# A minibinder on the active-site face of thioredoxin

The surface covered by this binder lay around the active site of thioredoxin, a small protein that reduces disulfide bonds. It consisted mostly of loops, with an exposed tryptophan beside the catalytic cysteines, a neighboring hydrophobic patch and charged residues of both signs. All structures and changes in binding described here were computed from predicted interfaces rather than measured.

Target sequence: ATMTLTDANFQQAIQGDKPVLVDFWAAWCGPCRMMAPVLEEFAEAHADKVTVAKLNVDENPETTSQFGIMSIPTLILFKGGRPVKQLIGYQPKEQLEAQLADVLQ

Starting minibinder, 94 residues: GDDVDEAVVDDLERELLAALRRRGRRSASRRRVREIARGAARAGALIAFRYYVRQLMLVKSPGARRQARRQARKLSPAKRRPIRRMIDLALGLD

Co-folded model of the target and the binder:
Amino acid sequence: ATMTLTDANFQQAIQGDKPVLVDFWAAWCGPCRMMAPVLEEFAEAHADKVTVAKLNVDENPETTSQFGIMSIPTLILFKGGRPVKQLIGYQPKEQLEAQLADVLQ
Amino acid sequence: GDDVDEAVVDDLERELLAALRRRGRRSASRRRVREIARGAARAGALIAFRYYVRQLMLVKSPGARRQARRQARKLSPAKRRPIRRMIDLALGLD
């Protein structure tokens, strides 16, 4: 299952030893809705390696601005509170797995 | 207050004008376009604005336009108005 992030809990959520993959999305974004089931499946498959989280850009302007989000969907992988990888646009399951293979080892 | 970044408004205006020209709305009022862009900037709706500008360029069927308008109703109230005005302008319903 995916975790819901907000401006209030974002900084604490990305701290710690386990990487956090954050999906920046909005309800009006068709490709974002297409990616939601892919992310749920990915989260379940890799729960021991990565925390998958979602942040609604329409409702959370502070975090959205902080990371310069200019388009959605955008995925950012955080390690130790720092962004280490960014994926822009829709990511099918195979591409998501391939792009994050090093984290999943 | 009216605290918008004018450079941001310039960028949004340019993007919307270009999209409208590609759709064949060459005579769209520049003043009206800038008002919509400014409204989007004031509402903090930059990502939504840019998303729907791309939708106008990519959507060629009446059904796709209707769906885009329906999905725009999912925006927060403050962000909805400039996006709806953009869609209406592109459809000639202004």

At the start, binder helix 3 lay against the target's Trp28 to Pro31 segment and the patch formed by target Val57, Ile69, Met70 and Ile72. Binder helix 4 passed target Ala27 and Arg33, while helix 5 reached target Asp58. Each design was made from the best one so far, called the template, and compared with it.

## The binder's loop and helix 5

The first design changed binder leucine 75 to alanine, at a loop position that rested on target Trp28. The result was expected to be a weaker binder. No reliable bound arrangement emerged, but alanine was probably too short to cover the indole ring as leucine had.

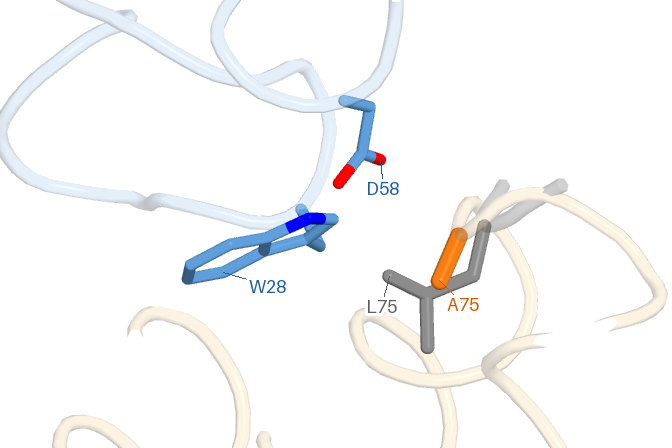
Binder leucine 75 to alanine, with the old side chain in gray, the new one in orange, and target Trp28 and Asp58 in blue. Dashes in these pictures mark polar contacts in a single prediction; the description keeps to bonds found in a majority of the models.

Binder Lys79, in helix 5, formed a salt bridge with target Asp58. Changing lysine 79 to isoleucine gave a design predicted to bind more weakly, so the starting sequence remained the template. Its placement on the target was uncertain, although loss of the charge pair was a plausible cause.

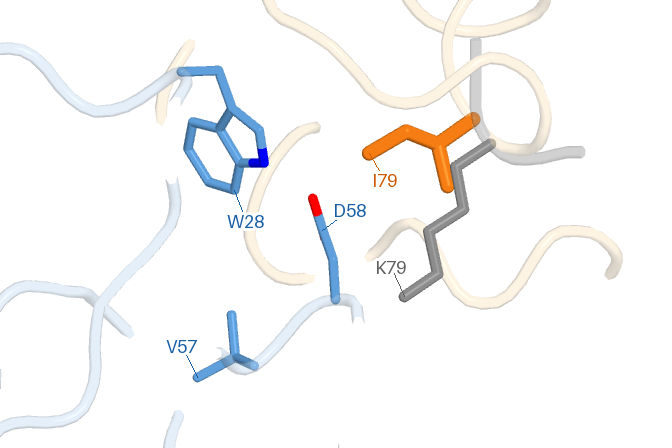
Binder lysine 79 to isoleucine, near target Trp28, Val57 and Asp58.

## Facing the active-site segment

Three binder substitutions came together: tyrosine 51 to phenylalanine, glycine 63 to alanine and glutamine 71 to glutamate. Tyr51 had lain against target Trp28, Cys29 and Pro31 and hydrogen-bonded to the backbone of target Gly30. Gly63 had no consistent contact, and Gln71 only grazed target Trp28, Gly30 and Arg33.

This design was expected to be a stronger binder and became the template. Phe51 kept the ring contacts without the hydrogen bond, Glu71 formed a salt bridge with target Arg33, and Ala63 still had no regular partner. The new charge pair may have helped, and alanine generally stabilizes a helix better than glycine, but the contributions could not be separated.

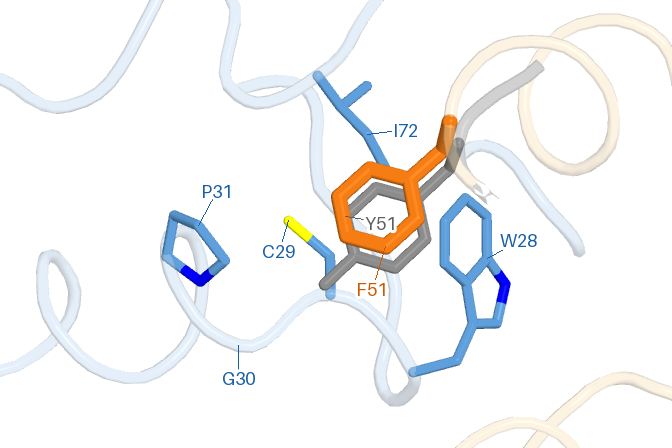
Binder tyrosine 51 to phenylalanine, beside target Trp28, Cys29, Gly30 and Pro31.

Changing binder phenylalanine 51 to arginine replaced the ring that met target Trp28, Cys29 and Pro31. A far weaker binder was expected, and the substitution was dropped. The complex could not be modelled with confidence. A flexible, charged side chain was presumably a poor match for this largely nonpolar surface.

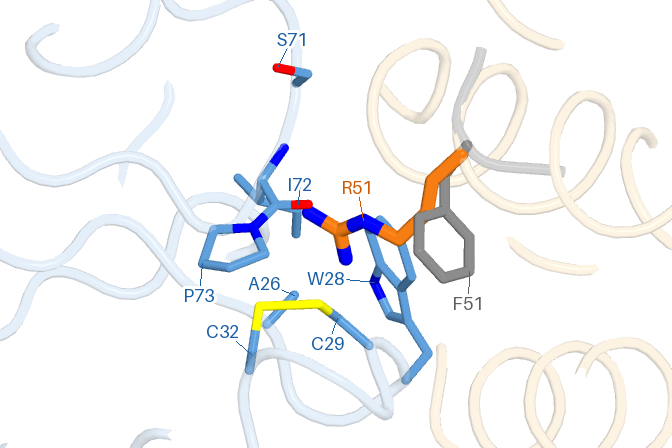
Binder phenylalanine 51 to arginine, with the variant overlaid on the earlier design's pose, near target Trp28, Cys29, Cys32 and Ile72.

The next design changed binder phenylalanine 51 to aspartate and tyrosine 52 to histidine. Both old rings touched target Trp28, and Phe51 also met target Cys29 and Pro31. Predicted binding was much weaker, and the template stood. No dependable contacts could be assigned. Burying a carboxylate at position 51 would probably be costly, though the histidine may also have contributed.

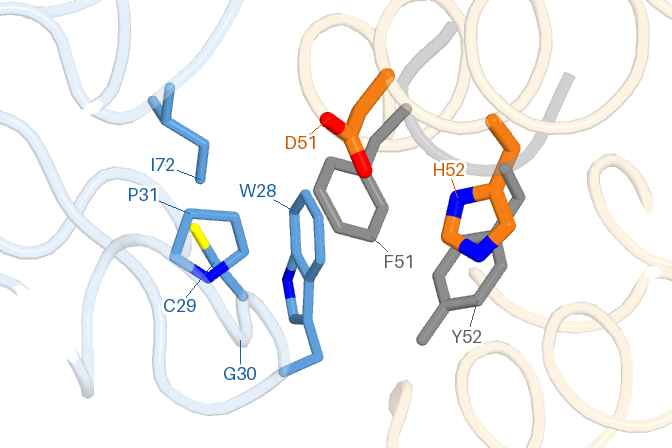
Binder phenylalanine 51 to aspartate and tyrosine 52 to histidine, near target Trp28, Cys29 and Pro31.

A single substitution then took binder phenylalanine 51 to tyrosine, adding a hydroxyl to the ring on target Trp28, Cys29 and Pro31. This design was expected to bind about as well as the template, which kept Phe51. Tyrosine preserved those contacts and restored the hydrogen bond to the backbone of target Gly30. The ring therefore seemed to matter more than the hydroxyl, whose bond may only have repaid the cost of leaving water.

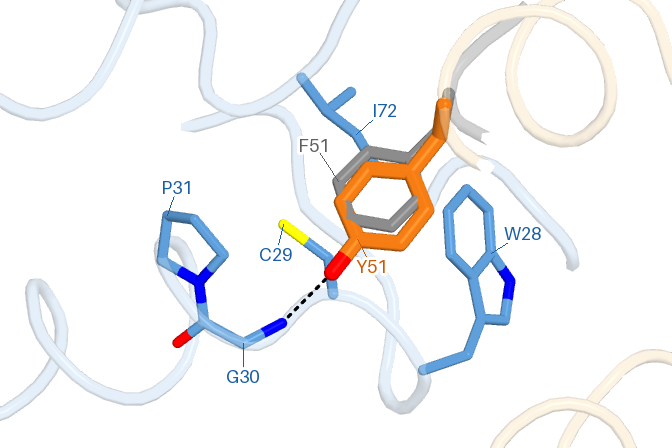
Binder phenylalanine 51 to tyrosine, with target Trp28, Cys29, Gly30 and Pro31.

## Around target Trp28, Arg33 and Met70

Binder tyrosine 52 to tryptophan was paired with lysine 74 to methionine. Tyr52 touched target Trp28, while Lys74 lay against target Ala27 and Trp28, with its positive charge near that of target Arg33. The pair was expected to make a stronger binder, and both substitutions were carried forward.

Trp52 and Met74 kept the same packing partners, and binder Glu71 now also nestled against target Arg33. Relief of charge repulsion and a broader aromatic surface were both reasonable explanations, and this design did not distinguish them.

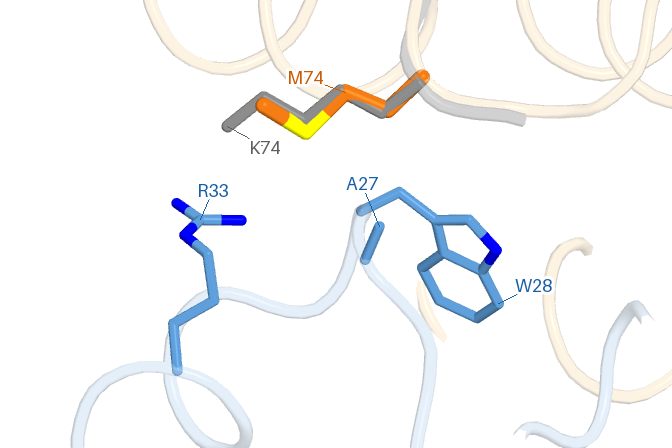
Binder lysine 74 to methionine, near target Ala27, Trp28 and Arg33.

In helix 3, binder Arg50 made only glancing contact with target Met70. Changing arginine 50 to phenylalanine was expected to give a far weaker binder, so arginine stayed. There was no trustworthy bound structure, and the slight original contact did not explain so large a loss.

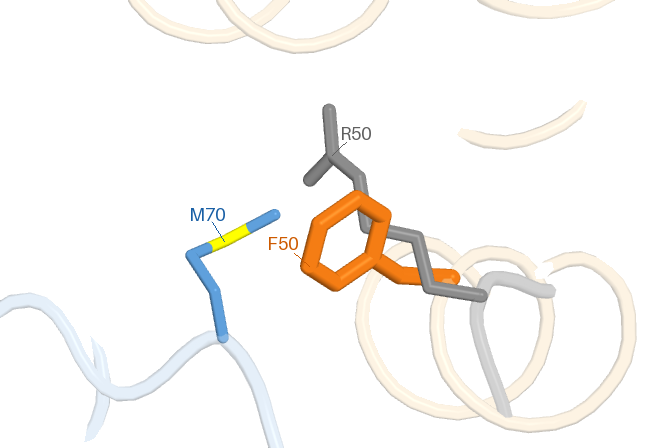
Binder arginine 50 to phenylalanine, beside target Met70.

Next came binder methionine 74 to glutamate, at the position touching target Ala27 and Trp28. The design was predicted to be a stronger binder and took over as template. Glu74 stayed against target Trp28 and formed a salt bridge with target Arg33, although it no longer met Ala27, and binder Trp52 lost its contact with target Trp28. In this setting, attraction to the arginine apparently outweighed the lost packing.

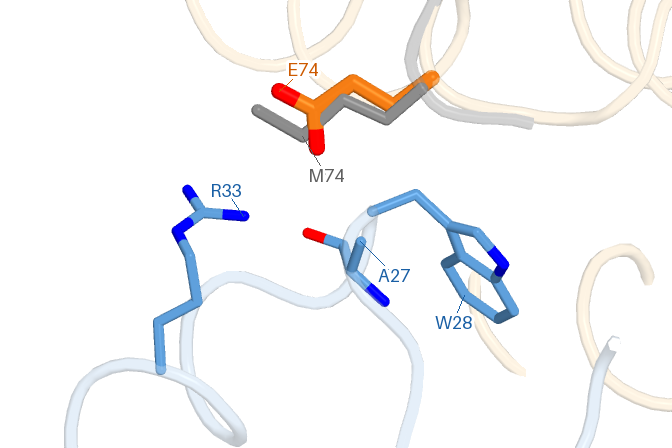
Binder methionine 74 to glutamate, with target Ala27, Trp28 and Arg33.

Another design combined binder phenylalanine 51 to tyrosine with glutamate 71 to aspartate. Phe51 covered target Trp28, Cys29 and Pro31, and Glu71 leaned on target Trp28 and Arg33, forming a salt bridge with the latter. A stronger binder was expected, and both substitutions entered the template.

Tyr51 regained the hydrogen bond to target Gly30. Asp71 kept the salt bridge and the Trp28 contact without otherwise packing against Arg33, and binder Trp52 returned to target Trp28. Because tyrosine alone had made little difference earlier, the shorter acid may have been responsible, but the surrounding sequence had changed too.

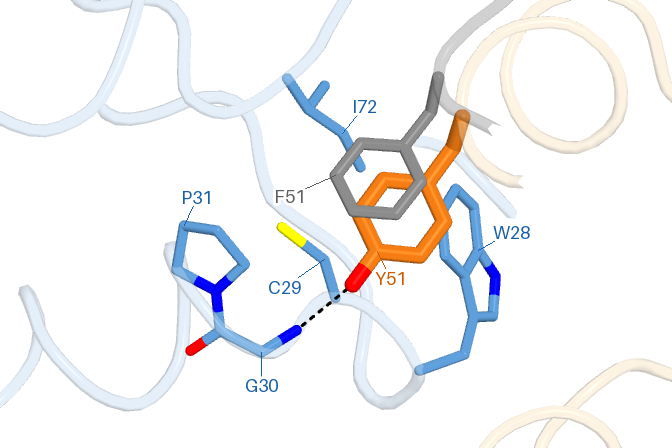
Binder phenylalanine 51 to tyrosine, shown against target Trp28, Cys29, Gly30 and Pro31.

## The hydrophobic patch

Binder leucine 17 to arginine was tried together with isoleucine 47 to proline. Leu17, in helix 1, had no persistent target contact, whereas Ile47 sat on target Val57, Ile69, Met70 and Ile72. This design was expected to be a much weaker binder and was set aside. Its binding mode was unresolved. Proline probably both disturbed helix 3 and left the patch poorly covered, although Arg17 could also have harmed the binder's fold.

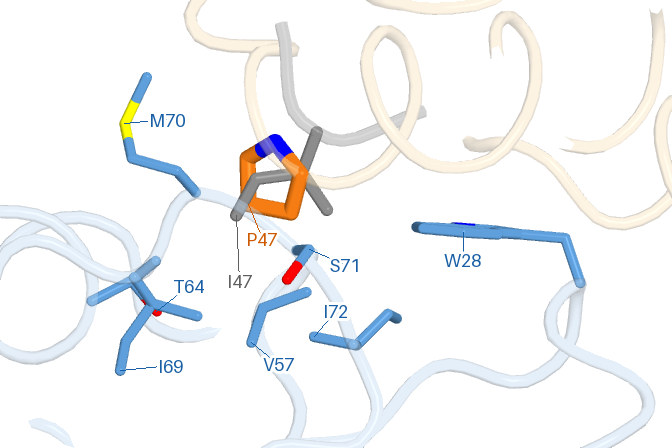
Binder isoleucine 47 to proline, among target Val57, Ile69, Met70 and Ile72.

## Helices 3 and 4 beside target Trp28

In the current template, binder Glu74 touched target Ala27 and Trp28 but no longer formed a salt bridge with target Arg33. Changing glutamate 74 to methionine gave a design expected to be a stronger binder, and it became the template.

Met74 touched the same two residues, yet the earlier preference had reversed. A likely reading was that, after Tyr51 and Asp71 arrived, position 74 served mainly for packing, which suited methionine better than an unpaired carboxylate. The predicted value of a substitution thus depended on its neighbors.

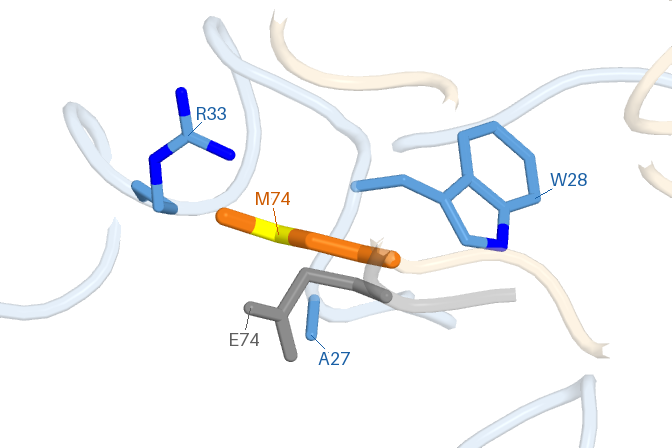
Binder glutamate 74 to methionine, beside target Ala27, Trp28 and Arg33.

The methyl group of binder Ala48 lay against target Trp28. With alanine 48 to leucine, expected binding became far weaker, and alanine was retained. No convincing complex was obtained, but the larger side chain probably lacked room between helix 3 and the indole.

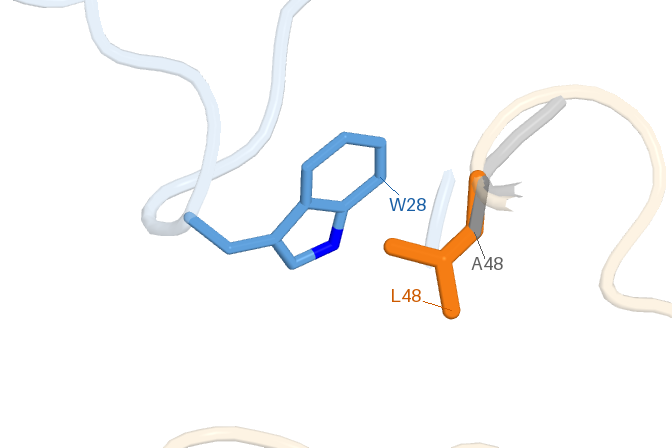
Binder alanine 48 to leucine, next to target Trp28.

Binder tyrosine 51 to isoleucine replaced the residue that contacted target Trp28, Cys29 and Pro31 and hydrogen-bonded to target Gly30. The design was expected to be a far weaker binder and was not kept.

Ile51 touched target Trp28 and Ile72, and other contacts shifted. Binder Ile47 left target Ile69, Met70 and Ile72 and gained target Thr64. Binder Arg54 met target Met70, and binder Lys79 hydrogen-bonded to the backbone of target Asp58. Hydrophobicity alone seemed insufficient at position 51, where a flat ring may have set the seating of the whole helix.

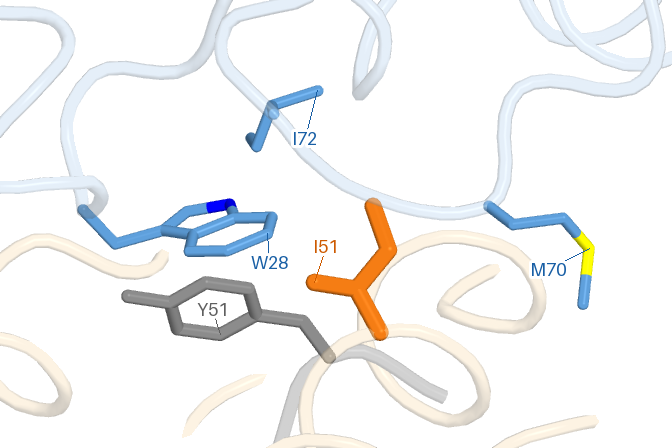
Binder tyrosine 51 to isoleucine, with the old binder overlaid on the new pose, near target Trp28, Met70 and Ile72.

One design changed binder isoleucine 47 to proline, tryptophan 52 to phenylalanine and aspartate 71 to glutamine. Ile47 occupied the hydrophobic patch, Trp52 and Asp71 touched target Trp28, and Asp71 paired with target Arg33. A much weaker binder was predicted, leaving the template unchanged. The new contacts could not be established. Proline, shared with an earlier large loss, was a natural suspect, but the smaller ring and missing charge could also have mattered.

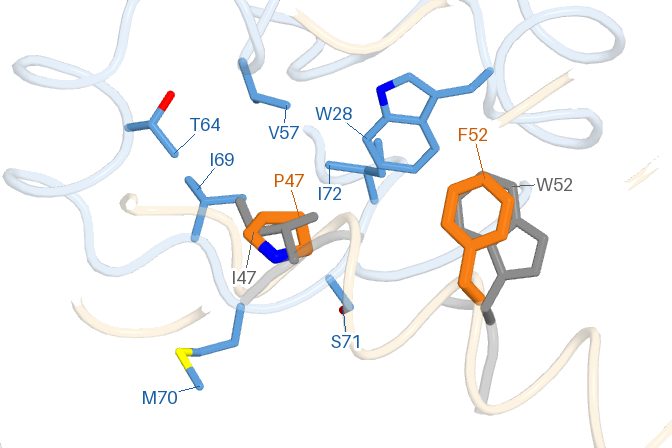
Binder isoleucine 47 to proline and tryptophan 52 to phenylalanine, near target Trp28, Val57, Ile69, Met70 and Ile72.

Binder methionine 74 to tryptophan altered the side chain resting on target Ala27 and Trp28. This design was expected to be a weaker binder, so methionine stayed. Trp74 reached target Trp28 but not Ala27, suggesting that a rigid, bulky ring fitted this spot less well than a flexible chain.

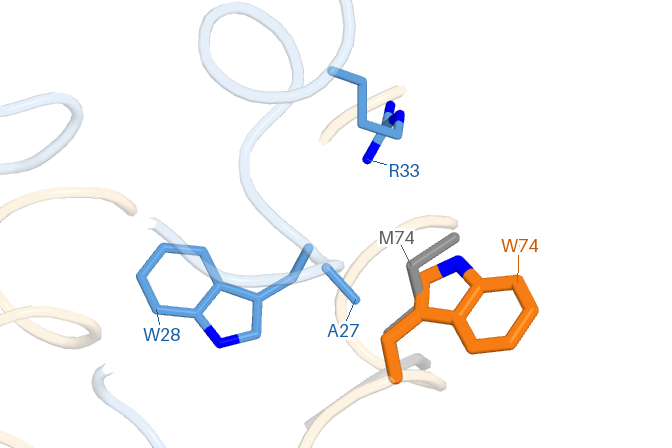
Binder methionine 74 to tryptophan, with target Ala27, Trp28 and Arg33.

## The interface as a whole

The best design was the one in which binder Glu74 returned to methionine, and it was expected to be a far stronger binder than the start. It differed from the starting sequence by Trp52, Ala63, Asp71 and Met74, and its interface was predicted with confidence.

Final sequence: GDDVDEAVVDDLERELLAALRRRGRRSASRRRVREIARGAARAGALIAFRYWVRQLMLVKSPAARRQARRDARMLSPAKRRPIRRMIDLALGLD

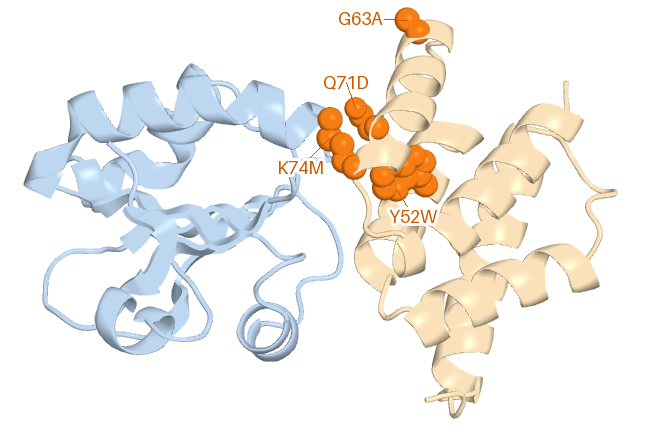
The final complex, with thioredoxin in pale blue, the binder in pale orange and side chains that differ from the start as orange spheres.

The predictions favored a binder that surrounded target Trp28. On the binder, this meant an aromatic ring at position 51, either tyrosine or phenylalanine, a small alanine at 48 and leucine at 75. Binder Trp52 joined that enclosure and Ile47 covered the hydrophobic patch, although neither position was varied alone. For the charged sites, the favored designs placed an acid at binder position 71 against target Arg33 and lysine at 79 against target Asp58. Binder position 74 preferred methionine in the final setting, and glutamate only when it paired with Arg33.

The predictions argued against charged or branched aliphatic side chains at binder position 51, extra bulk at 48, tryptophan at 74 and phenylalanine in place of Arg50. Less directly, they also discouraged proline at 47 and a positive charge beside target Arg33.